# Two helices on a bacterial regulatory domain: a case study in interface design

The target is a PRD domain-containing protein from Clostridium; PRD domains are regulatory modules found in bacterial proteins that control sugar use. Its sequence, possibly one domain of a longer protein, is shown here.

Target: MEISQRLDILLESGVITKEVYYKLIRTVDELKAKHGIEINEENGGMFITHLSAAITRMDKGEPIESLDEIIIEQVKQDKNYGEAMKIMKTLNSVIDIEFPLEEETFIVTHLCSILN

The site combines helical residues, among them Arg6, Ile9, Leu10, Glu12, Met46, His50, Ile71 and Phe106, with loop residues such as Met1, Val15, Glu62, Ile64 and Asp68. It therefore offers nonpolar patches bordered by charge.

The binder is a 63-residue miniprotein that meets this site with two helices, called helix 1 and helix 2 below.

Starting binder: NEDEEKEDVIKVAFDVAKDFITEAIARMPKIENEEEKEEILEKAIKEAMSIAIKLFSRLEKKQ

Co-folded model of the target and the binder:
Amino acid sequence: MEISQRLDILLESGVITKEVYYKLIRTVDELKAKHGIEINEENGGMFITHLSAAITRMDKGEPIESLDEIIIEQVKQDKNYGEAMKIMKTLNSVIDIEFPLEEETFIVTHLCSILN
Amino acid sequence: NEDEEKEDVIKVAFDVAKDFITEAIARMPKIENEEEKEEILEKAIKEAMSIAIKLFSRLEKKQ
């Protein structure tokens, strides 16, 4: 399965809207264009799935609000944290959402895994 | 083909469930009330199942 096929499945099933679908396509394109990161099923299937859910939560006004600060601090210790935060800035711009710290922490965790 | 598409849908459903449950588990250490912990996990499972139903319903319509 390709990442585009995963996105098609999510859209056709009504799990994500067309607006979310195009934001995710742009995200994949911008990661390659600006950061040299090619998202595929192996490195990015879970990342895309998580991001789909996070955007949908934000659109509903239901972000994750509670997360143990130990988890938040642990992600900052990742060797890829600095680069992941640069990428997170691109994501905020492309998706046009300001993710709160709790949501950001999960997304950055996935980015650190992709970068490893 | 139909078998490959079914496998792809199962993978997506599994990944959604994994995402929701992993998130719920990550939130639990901050919660002291055992009933509240159970409610968070039940909600994550119910939401994952709701999405799985949508995904598999789409397959049935294509048949």
């Amino acid at each position: 399965m390709e990442i585009s096929q995963r996105l098609d499945i999510l859209l056709e099933s009504g799990v994500i809207t067309k607006e979310v679908y195009y934001k995710l396509i742009r995200t994949v394109d911008e990661l390659k264009a600006k950061h040299g990161i090619e998202i595929n099923e192996e490195n990015g299937g879970m990342f895309i799935t998580h991001l789909s859910a996070a955007i949908t939560r934000m659109d509903k006004g239901e972000p994750i609000e509670s997360l143990d600060e130990i988890i938040i601090e642990q992600v900052k210790q990742d060797k890829n944290y600095g680069e992941a935060m640069k990428i997170m800035k691109t994501l905020n711009s492309v998706i046009d959402i300001e993710f709160p710290l709790e949501e950001e922490t999960f997304i950055v965790t996935h980015l650190c895994s992709i970068l490893n | 083909n139909e078998d490959e598409e079914k496998e792809d849908v199962i993978k997506v459903a599994f990944d959604v469930a994994k995402d929701f449950i992993t998130e719920a588990i990550a939130r639990m250490p901050k919660i002291e009330n055992e009933e509240e912990k159970e409610e968070i996990l039940e909600k994550a499972i119910k939401e994952a199942m709701s999405i799985a139903i949508k995904l598999f319903s789409r397959l049935e319509k294509k048949q």

The structures are computed models, and each verdict on binding is likewise a prediction drawn from a modelled interface, not a measurement. Each trial is compared with the best design so far.

## Trial 1: positions 8, 9 and 62

The replacements are proline in place of Asp8, phenylalanine in place of Val9 and glutamate in place of Lys62. On helix 1, Asp8 lies against the target's Met1 and Val9 against its Ile9. Lys62, on helix 2, only grazes the target's Glu12.

The modelled interaction gets weaker, and the best design so far stays. Pro8 adds contact with the target's Gln5 and Phe9 keeps Ile9, but the binder's Leu55 loses Val15. Glu62 now sits near Glu12, and repulsion between the two acids may contribute.

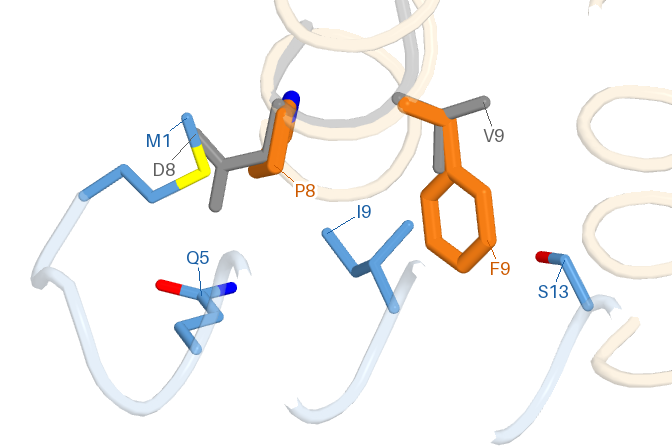
Proline in place of Asp8 and phenylalanine in place of Val9 (old side chains grey, new ones orange), near the target's Met1, Gln5, Ile9 and Ser13 (blue). In every panel, a dashed line is a polar contact in that particular model; some don't hold up in repeat predictions, and the text doesn't count them.

## Trial 2: positions 12, 23 and 55

Here come glutamine in place of Val12, phenylalanine in place of Glu23 and valine in place of Leu55. Val12 (helix 1) nestles among the target's Met1, Arg6, Ile9 and Leu10. Glu23 (helix 1) has a salt bridge with Arg57 and touches Ile64 and Phe106, though Glu103 is a like charge nearby. Leu55 (helix 2) covers Ser13 and Val15.

This set is strongly disfavored by the calculation and is not kept. The model no longer settles on a trustworthy placement, so no new contacts can be read. One plausible factor is polar glutamine in Val12's largely nonpolar surroundings, but the three changes cannot be separated.

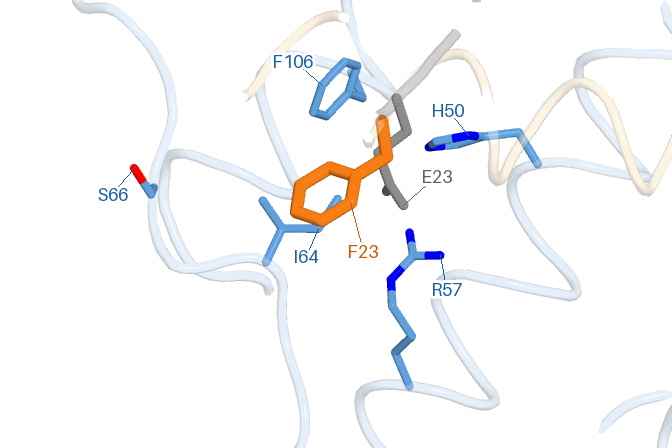
Phenylalanine in place of Glu23, laid onto the earlier design's pose, near the target's His50, Arg57, Ile64, Ser66 and Phe106.

## Trial 3: positions 18 and 26

Leucine goes in place of Lys18 and tyrosine in place of Ala26, both on helix 1. Lys18 rests on the target's Met46, Ala26 on its Phe106.

The calculation sees no real difference, and the earlier design is retained. Leu18 hardly reaches Met46, while Tyr26 holds Phe106 and adds Ile71. The larger aromatic surface may offset the contact lost at position 18.

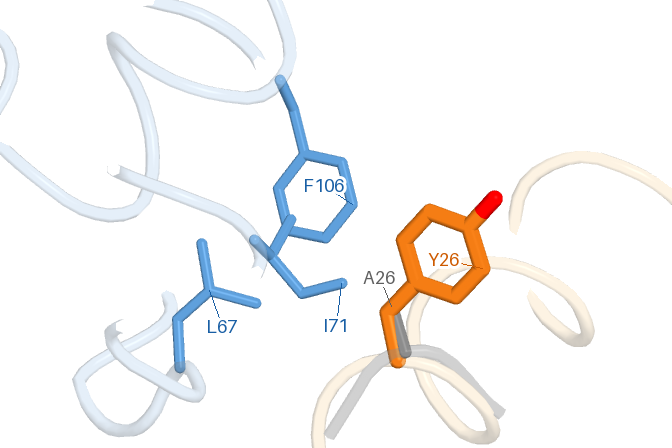
Tyrosine in place of Ala26, near the target's Leu67, Ile71 and Phe106.

## Trial 4: positions 18, 29 and 55

The replacements are serine in place of Lys18, alanine in place of Pro29 and valine in place of Leu55. Lys18 touches the target's Met46, Pro29 at the far end of helix 1 lightly meets Asp68, and Leu55 covers Ser13 and Val15.

A predicted loss follows, so nothing is carried forward. Ser18 and Ala29 have no steady partner, and Val55 keeps Ser13 but not Val15. The binder's Arg27 gains Ile64. All three new side chains are smaller, and the reduced contact probably outweighs that gain.

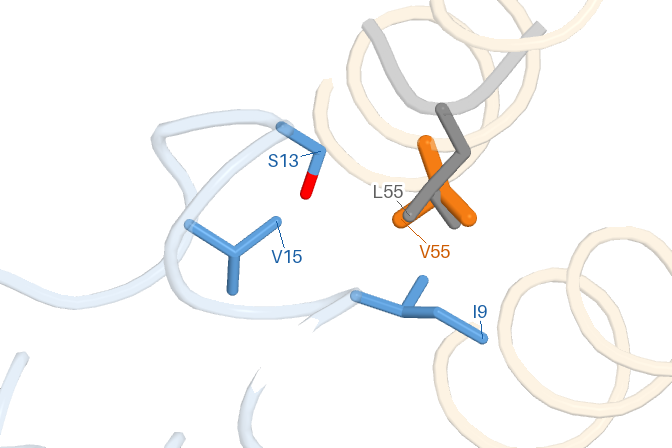
Valine in place of Leu55, near the target's Ile9, Ser13 and Val15.

## Trial 5: positions 23 and 58

Lysine takes the place of Glu23 and tyrosine the place of Arg58. Glu23 has its salt bridge with the target's Arg57, contacts with Ile64 and Phe106, and the unfavorable neighbor Glu103. Arg58, on helix 2, hydrogen-bonds to the backbone of Glu12 and touches Ser13.

The pair is predicted to stabilize the complex and becomes the best design so far. Lys23 gives up the salt bridge but touches His50, Ile64 and Phe106. Tyr58 reaches Ile9, Glu12 and Ser13 and hydrogen-bonds to Glu12. Tyrosine can combine nonpolar contact with a polar one, which may help, though the two changes are untested apart.

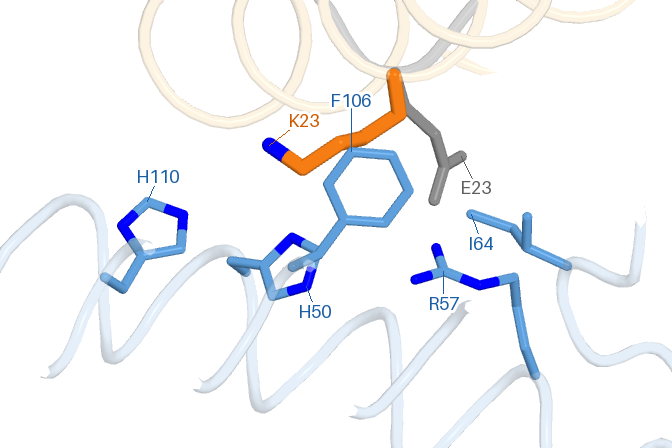
Lysine in place of Glu23, near the target's His50, Arg57, Ile64, Phe106 and His110.

## Trial 6: positions 9, 29 and 30

On helix 1, alanine replaces Val9, arginine replaces Pro29 and serine replaces Lys30. Val9 lies on the target's Ile9; Pro29 and Lys30 both contact Asp68.

The modelled interaction weakens, and these replacements are dropped. Ala9 scarcely meets Ile9, Arg29 only brushes Asp68, and Ser30 still touches it. Arg27 gains Ile64, but Leu55 loses Val15. Alanine's smaller nonpolar surface is a likely contributor.

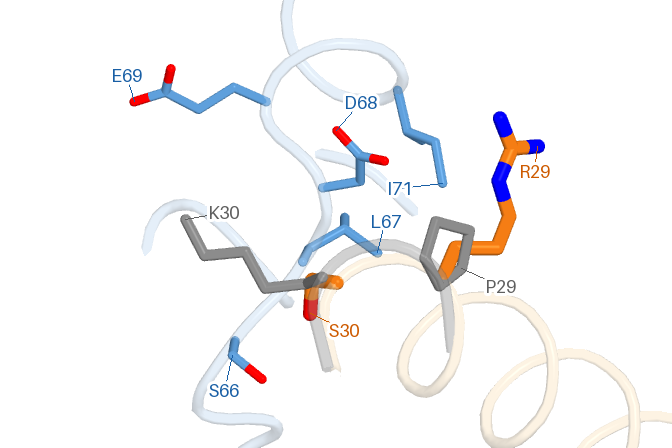
Serine in place of Lys30 and arginine in place of Pro29, near the target's Ser66, Leu67, Asp68, Glu69 and Ile71.

## Trial 7: positions 15 and 55

The replacements are proline in place of Asp15, well inside helix 1, and isoleucine in place of Leu55 on helix 2. Asp15 forms a salt bridge with the target's Arg6 and touches Met46; Leu55 covers Ser13 and Val15.

A large predicted loss results, and the best design so far is unchanged. The binder shifts on the target. Pro15 and Ile55 make only slight contacts, while Asp8 and Lys11 lose Met1 and Lys18 loses Met46. Proline commonly disrupts a helix interior and cannot replace aspartate's charge, so it is a reasonable suspect.

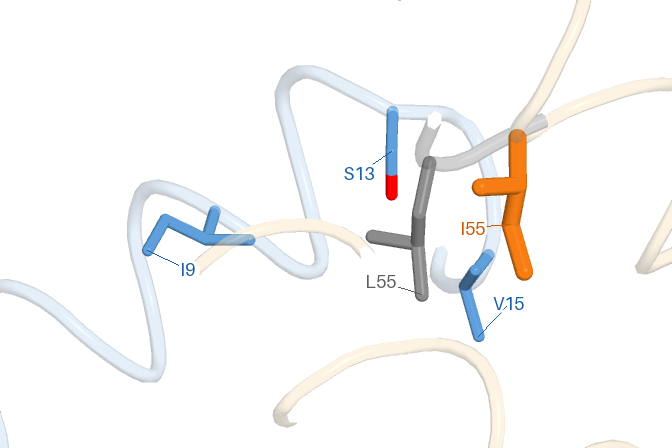
Isoleucine in place of Leu55, near the target's Ile9, Ser13 and Val15.

## Trial 8: positions 23 and 51

Threonine is placed where Lys23 stood, and alanine in place of Ile51. Lys23 touches the target's His50, Ile64 and Phe106; Ile51, on helix 2, rests on Val15.

The calculation favors this pair, which is carried forward. Thr23 retains Ile64 and Phe106 without His50, and Ala51 just reaches Val15. Elsewhere Arg27 gains Ile64, Lys43 forms a salt bridge with Glu62, and Lys18 loses Met46. The new pairing of opposite charges may help offset the smaller direct contacts.

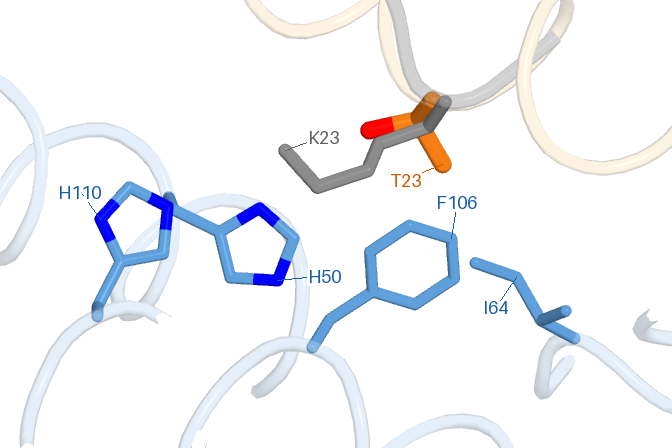
Threonine in place of Lys23, near the target's His50, Ile64, Phe106 and His110.

## Trial 9: positions 9, 26 and 63

Isoleucine in place of Val9, valine in place of Ala26 and asparagine in place of Gln63 are tried together. Val9 meets the target's Ile9 and Ala26 its Phe106; Gln63, in the terminal loop, has no steady partner.

Predicted binding is essentially unchanged, and the replacements are not adopted. Both helix contacts persist and Asn63 remains unengaged. Arg27 gains a hydrogen bond to the backbone of Ser66, while Thr23 loses Ile64. The helix replacements are all nonpolar for nonpolar, consistent with a neutral result.

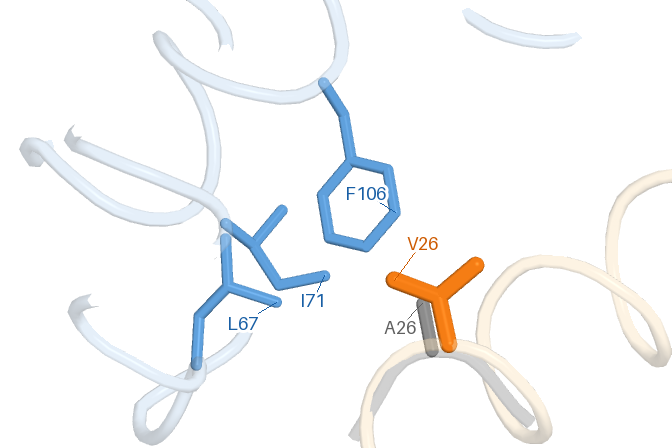
Valine in place of Ala26, near the target's Leu67, Ile71 and Phe106.

## Trial 10: positions 12 and 51

Glycine replaces Val12, and aspartate replaces Ala51. Val12 contacts the target's Met1, Arg6, Ile9 and Leu10, whereas Ala51 just reaches Val15.

The change is predicted to destabilize the complex and is left behind. Gly12 retains only a trace of contact with Arg6, though Asp51 touches Val15. Lys18 gains Met46 and Arg27 the backbone of Ser66, but Asp15 now lies near the like-charged Glu41. Loss of valine's nonpolar side chain probably matters.

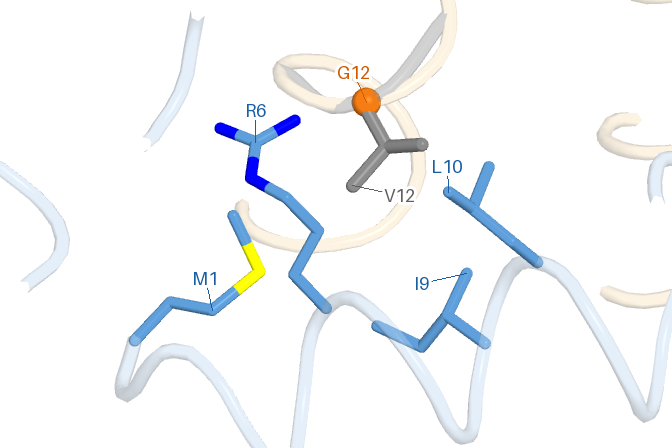
Glycine in place of Val12, near the target's Met1, Arg6, Ile9 and Leu10.

## Trial 11: positions 8 and 63

Asparagine stands in place of both Asp8 and Gln63. Asp8 rests on the target's Met1; Gln63 has no steady partner.

The prediction barely moves, and the best design so far remains in place. Asn8 still touches Met1, and Asn63 is as idle as its predecessor. Asparagine is close to aspartate in size, which may be why the contact survives.

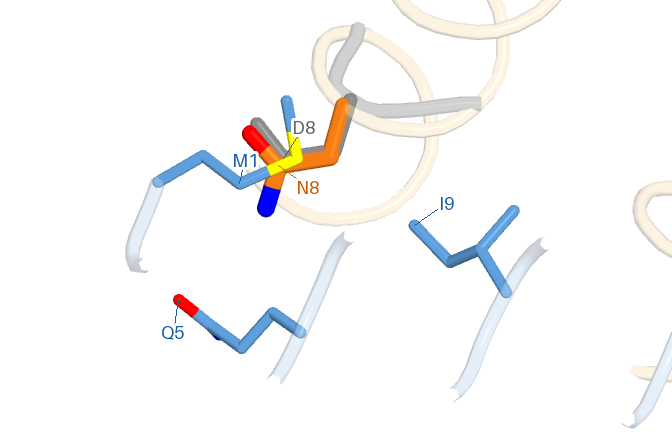
Asparagine in place of Asp8, near the target's Met1, Gln5 and Ile9.

## Trial 12: positions 8, 9 and 32

The replacements are asparagine in place of Asp8, isoleucine in place of Val9 and aspartate in place of Glu32. Asp8 and Val9 touch the target's Met1 and Ile9 respectively; Glu32, in the loop between the helices, has no steady partner.

Again there is no meaningful predicted change, and the set is not kept. Asn8 and Ile9 preserve the earlier contacts, while Asp32 stays free of the target. Similar size at each position fits this outcome.

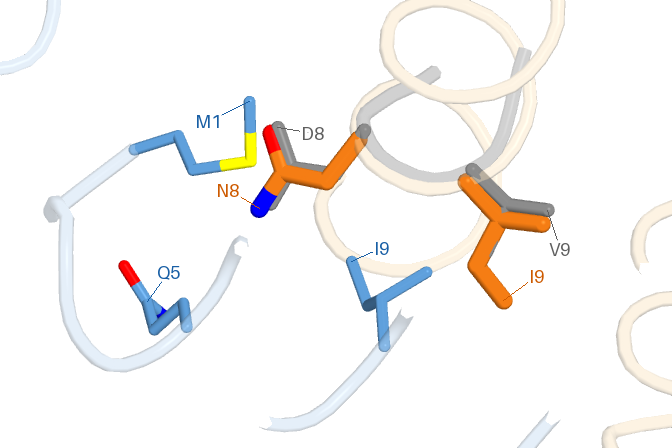
Asparagine in place of Asp8 and isoleucine in place of Val9, near the target's Met1, Gln5 and Ile9.

## Trial 13: positions 5, 20 and 29

Leucine enters three times on helix 1, in place of Glu5, Phe20 and Pro29. Glu5 has no steady target contact, Phe20 only skims Ala53, and Pro29 lightly touches Asp68.

A predicted gain makes this the best design so far. Leu5 comes near the target's Ile9, Leu20 has no steady contact, and Leu29 slightly meets Asp68 and Ile71. Lys18 regains Met46, and Lys11 no longer crowds the like-charged Arg6. These modest shifts do not clearly explain the gain.

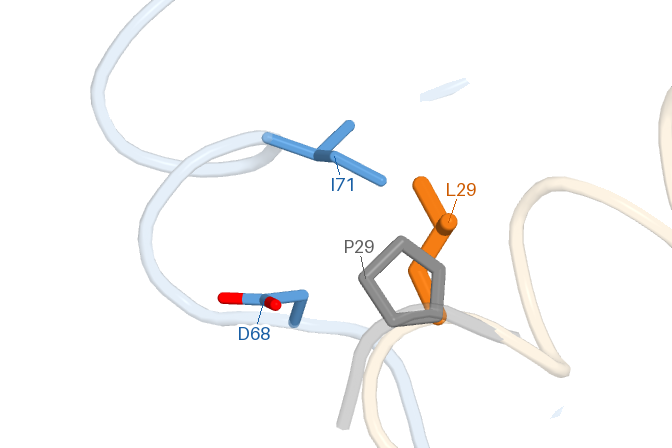
Leucine in place of Pro29, near the target's Asp68 and Ile71.

## Trial 14: positions 11, 12 and 43

Isoleucine replaces Lys11 and Val12, and tyrosine replaces Lys43. Lys11 lies on the target's Met1, Val12 on Met1, Arg6, Ile9 and Leu10, and Lys43 (helix 2) pairs with Glu62.

The modelled interaction holds level, so the earlier design stands. Ile11 and Ile12 keep every listed contact, and Tyr43 exchanges the salt bridge for a hydrogen bond to Glu62. Leu5 gains Ile9 as Val9 loses it, and Glu47 pairs with Lys60. The preserved nonpolar character at position 12 fits the result.

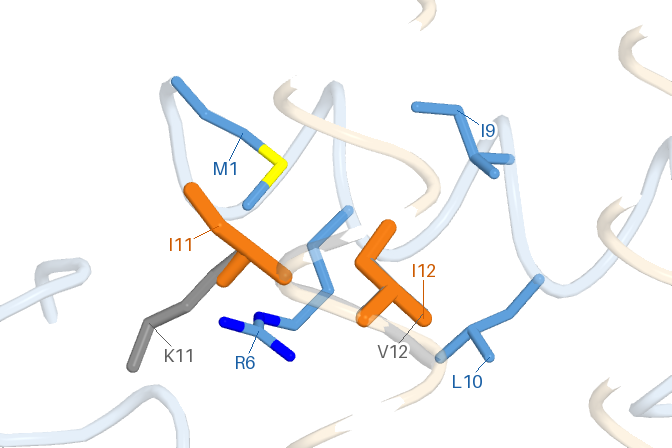
Isoleucine in place of Val12 and Lys11, near the target's Met1, Arg6, Ile9 and Leu10.

## Trial 15: positions 8, 15 and 18

The replacements are tryptophan in place of Asp8 and methionine in place of both Asp15 and Lys18. Asp8 touches the target's Met1, Asp15 pairs with Arg6 and touches Met46, and Lys18 also rests on Met46.

The set is disfavored by the calculation and goes no further. Trp8 spreads over Met1, Gln5 and Ile9; Met15 touches Arg6, Gly45 and Met46; Met18 keeps Met46. Lys11 and Lys62 gain salt bridges with Glu41 and Glu12, but Val16 loses Thr49 and Lys11 nears Arg6. Loss of Asp15's negative charge beside Arg6 may outweigh the added contact.

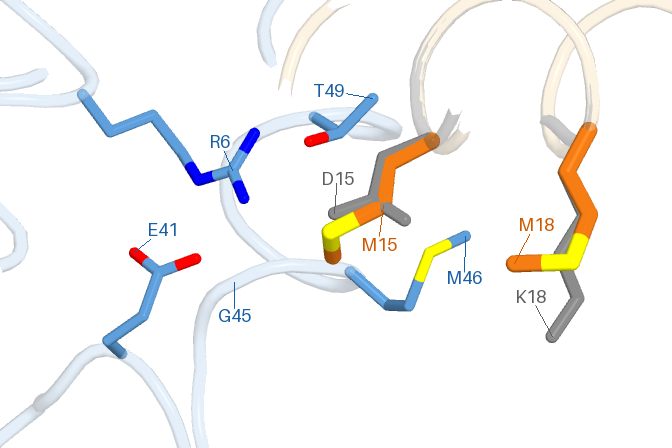
Methionine in place of Asp15 and Lys18, near the target's Arg6, Glu41, Gly45, Met46 and Thr49.

## Trial 16: positions 26 and 50

Valine in place of Ala26 is joined by glutamate in place of Ser50. Ala26 contacts the target's Phe106, while Ser50 on helix 2 has no steady partner.

No appreciable predicted change appears, and neither replacement is adopted. Val26 still meets Phe106 and Glu50 remains unengaged, so the recorded contacts offer little reason for a shift.

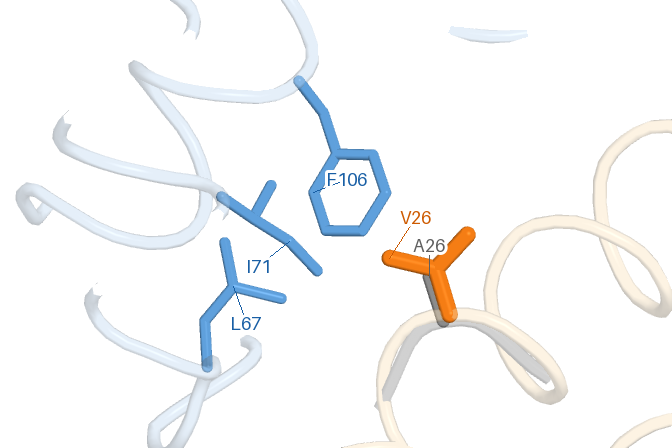
Valine in place of Ala26, near the target's Leu67, Ile71 and Phe106.

## Trial 17: positions 9 and 55

Leucine takes the place of Val9 and glutamate the place of Leu55. Val9 lies on the target's Ile9; Leu55 covers Ser13 and Val15.

The complex is predicted to be much less stable, and the pair is rejected. Leu9 keeps Ile9, but Glu55 retains only Ser13, and Lys11 again nears Arg6. A charged side chain is a poor match for nonpolar Val15, a likely part of the loss.

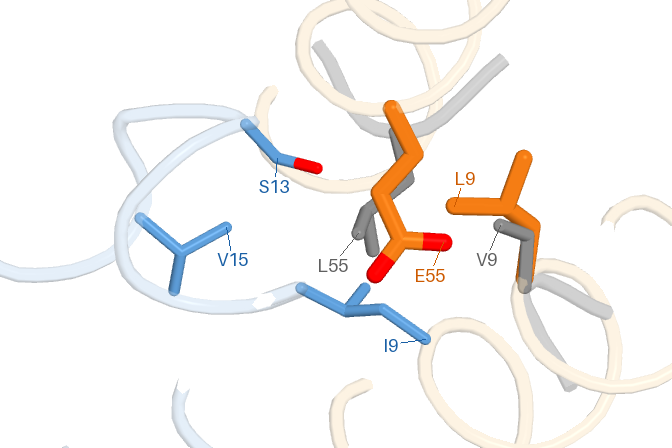
Glutamate in place of Leu55 and leucine in place of Val9, near the target's Ile9, Ser13 and Val15.

## Trial 18: positions 30, 51 and 58

Alanine replaces Lys30, leucine replaces Ala51 and glutamine replaces Tyr58. Lys30 touches the target's Leu67 and Asp68, Ala51 touches Val15, and Tyr58 contacts Ile9, Glu12 and Ser13 with a hydrogen bond to Glu12.

A predicted loss leaves the best design so far untouched. Ala30 and Leu51 keep their contacts, whereas Gln58 retains Ile9, with a hydrogen bond to its backbone, but loses Glu12 and Ser13. Leu5 gains Ile9; Lys43 loses Glu62 and Lys54 loses Val15. Losing tyrosine's aromatic surface may contribute.

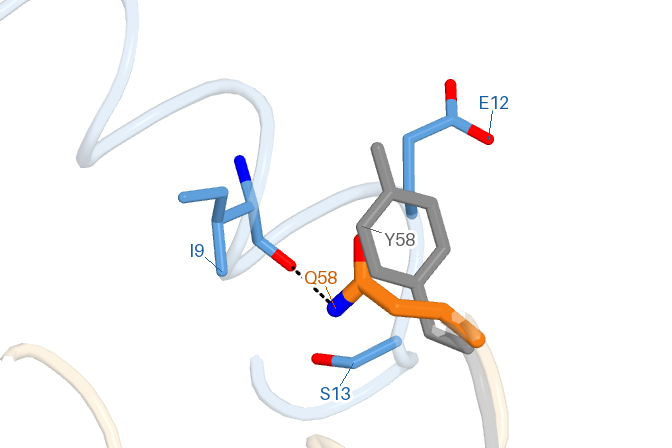
Glutamine in place of Tyr58, near the target's Ile9, Glu12 and Ser13.

## The final design

The overall best is the design from Trial 13, with a large predicted improvement over the start. It carries Leu5, Leu20, Thr23, Leu29, Ala51 and Tyr58.

Final binder: NEDELKEDVIKVAFDVAKDLITTAIARMLKIENEEEKEEILEKAIKEAMSAAIKLFSYLEKKQ

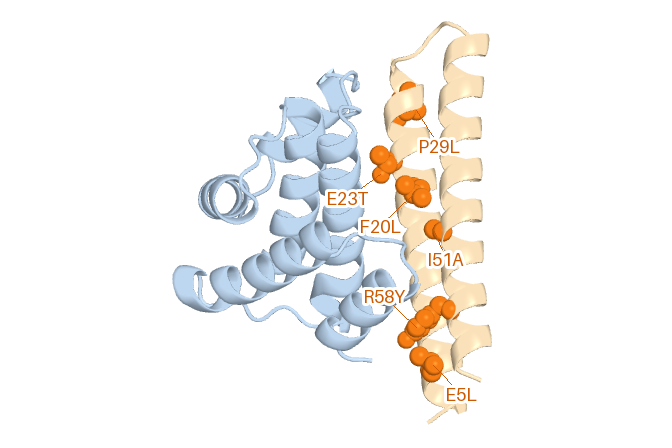
The whole final complex, with the target pale blue, the binder pale orange and side chains that differ from the start shown as orange spheres.

## What this target wants from a binder

The predictions favor a nonpolar side chain at position 12, facing the target's Met1, Ile9 and Leu10: valine and isoleucine serve, while sets with glutamine or glycine fare worse. Position 9 tolerates isoleucine for valine; the alanine, phenylalanine and leucine sets lose, but with other changes present. At position 15, an acid facing Arg6 looks valuable, and proline is best avoided inside the helix.

On helix 2, leucine at position 55 suits Ser13 and Val15. Every set that replaces it loses, though never in isolation. Tyrosine at position 58 suits Ile9, Glu12 and Ser13, and small alanine at 51 belongs to a favored set, while aspartate and leucine there appear in losing ones.

Position 23 accepts threonine in the final setting, and position 26 accepts alanine, valine or tyrosine against Phe106. Position 43 can meet Glu62 through lysine or tyrosine. Asparagine at position 8 is neutral. The leucines at 5, 20 and 29 are favored only as a group, so their separate value remains open. Above all, the predictions favor keeping nonpolar contacts covered and opposite charges paired, and they caution that added contact alone does not ensure a gain.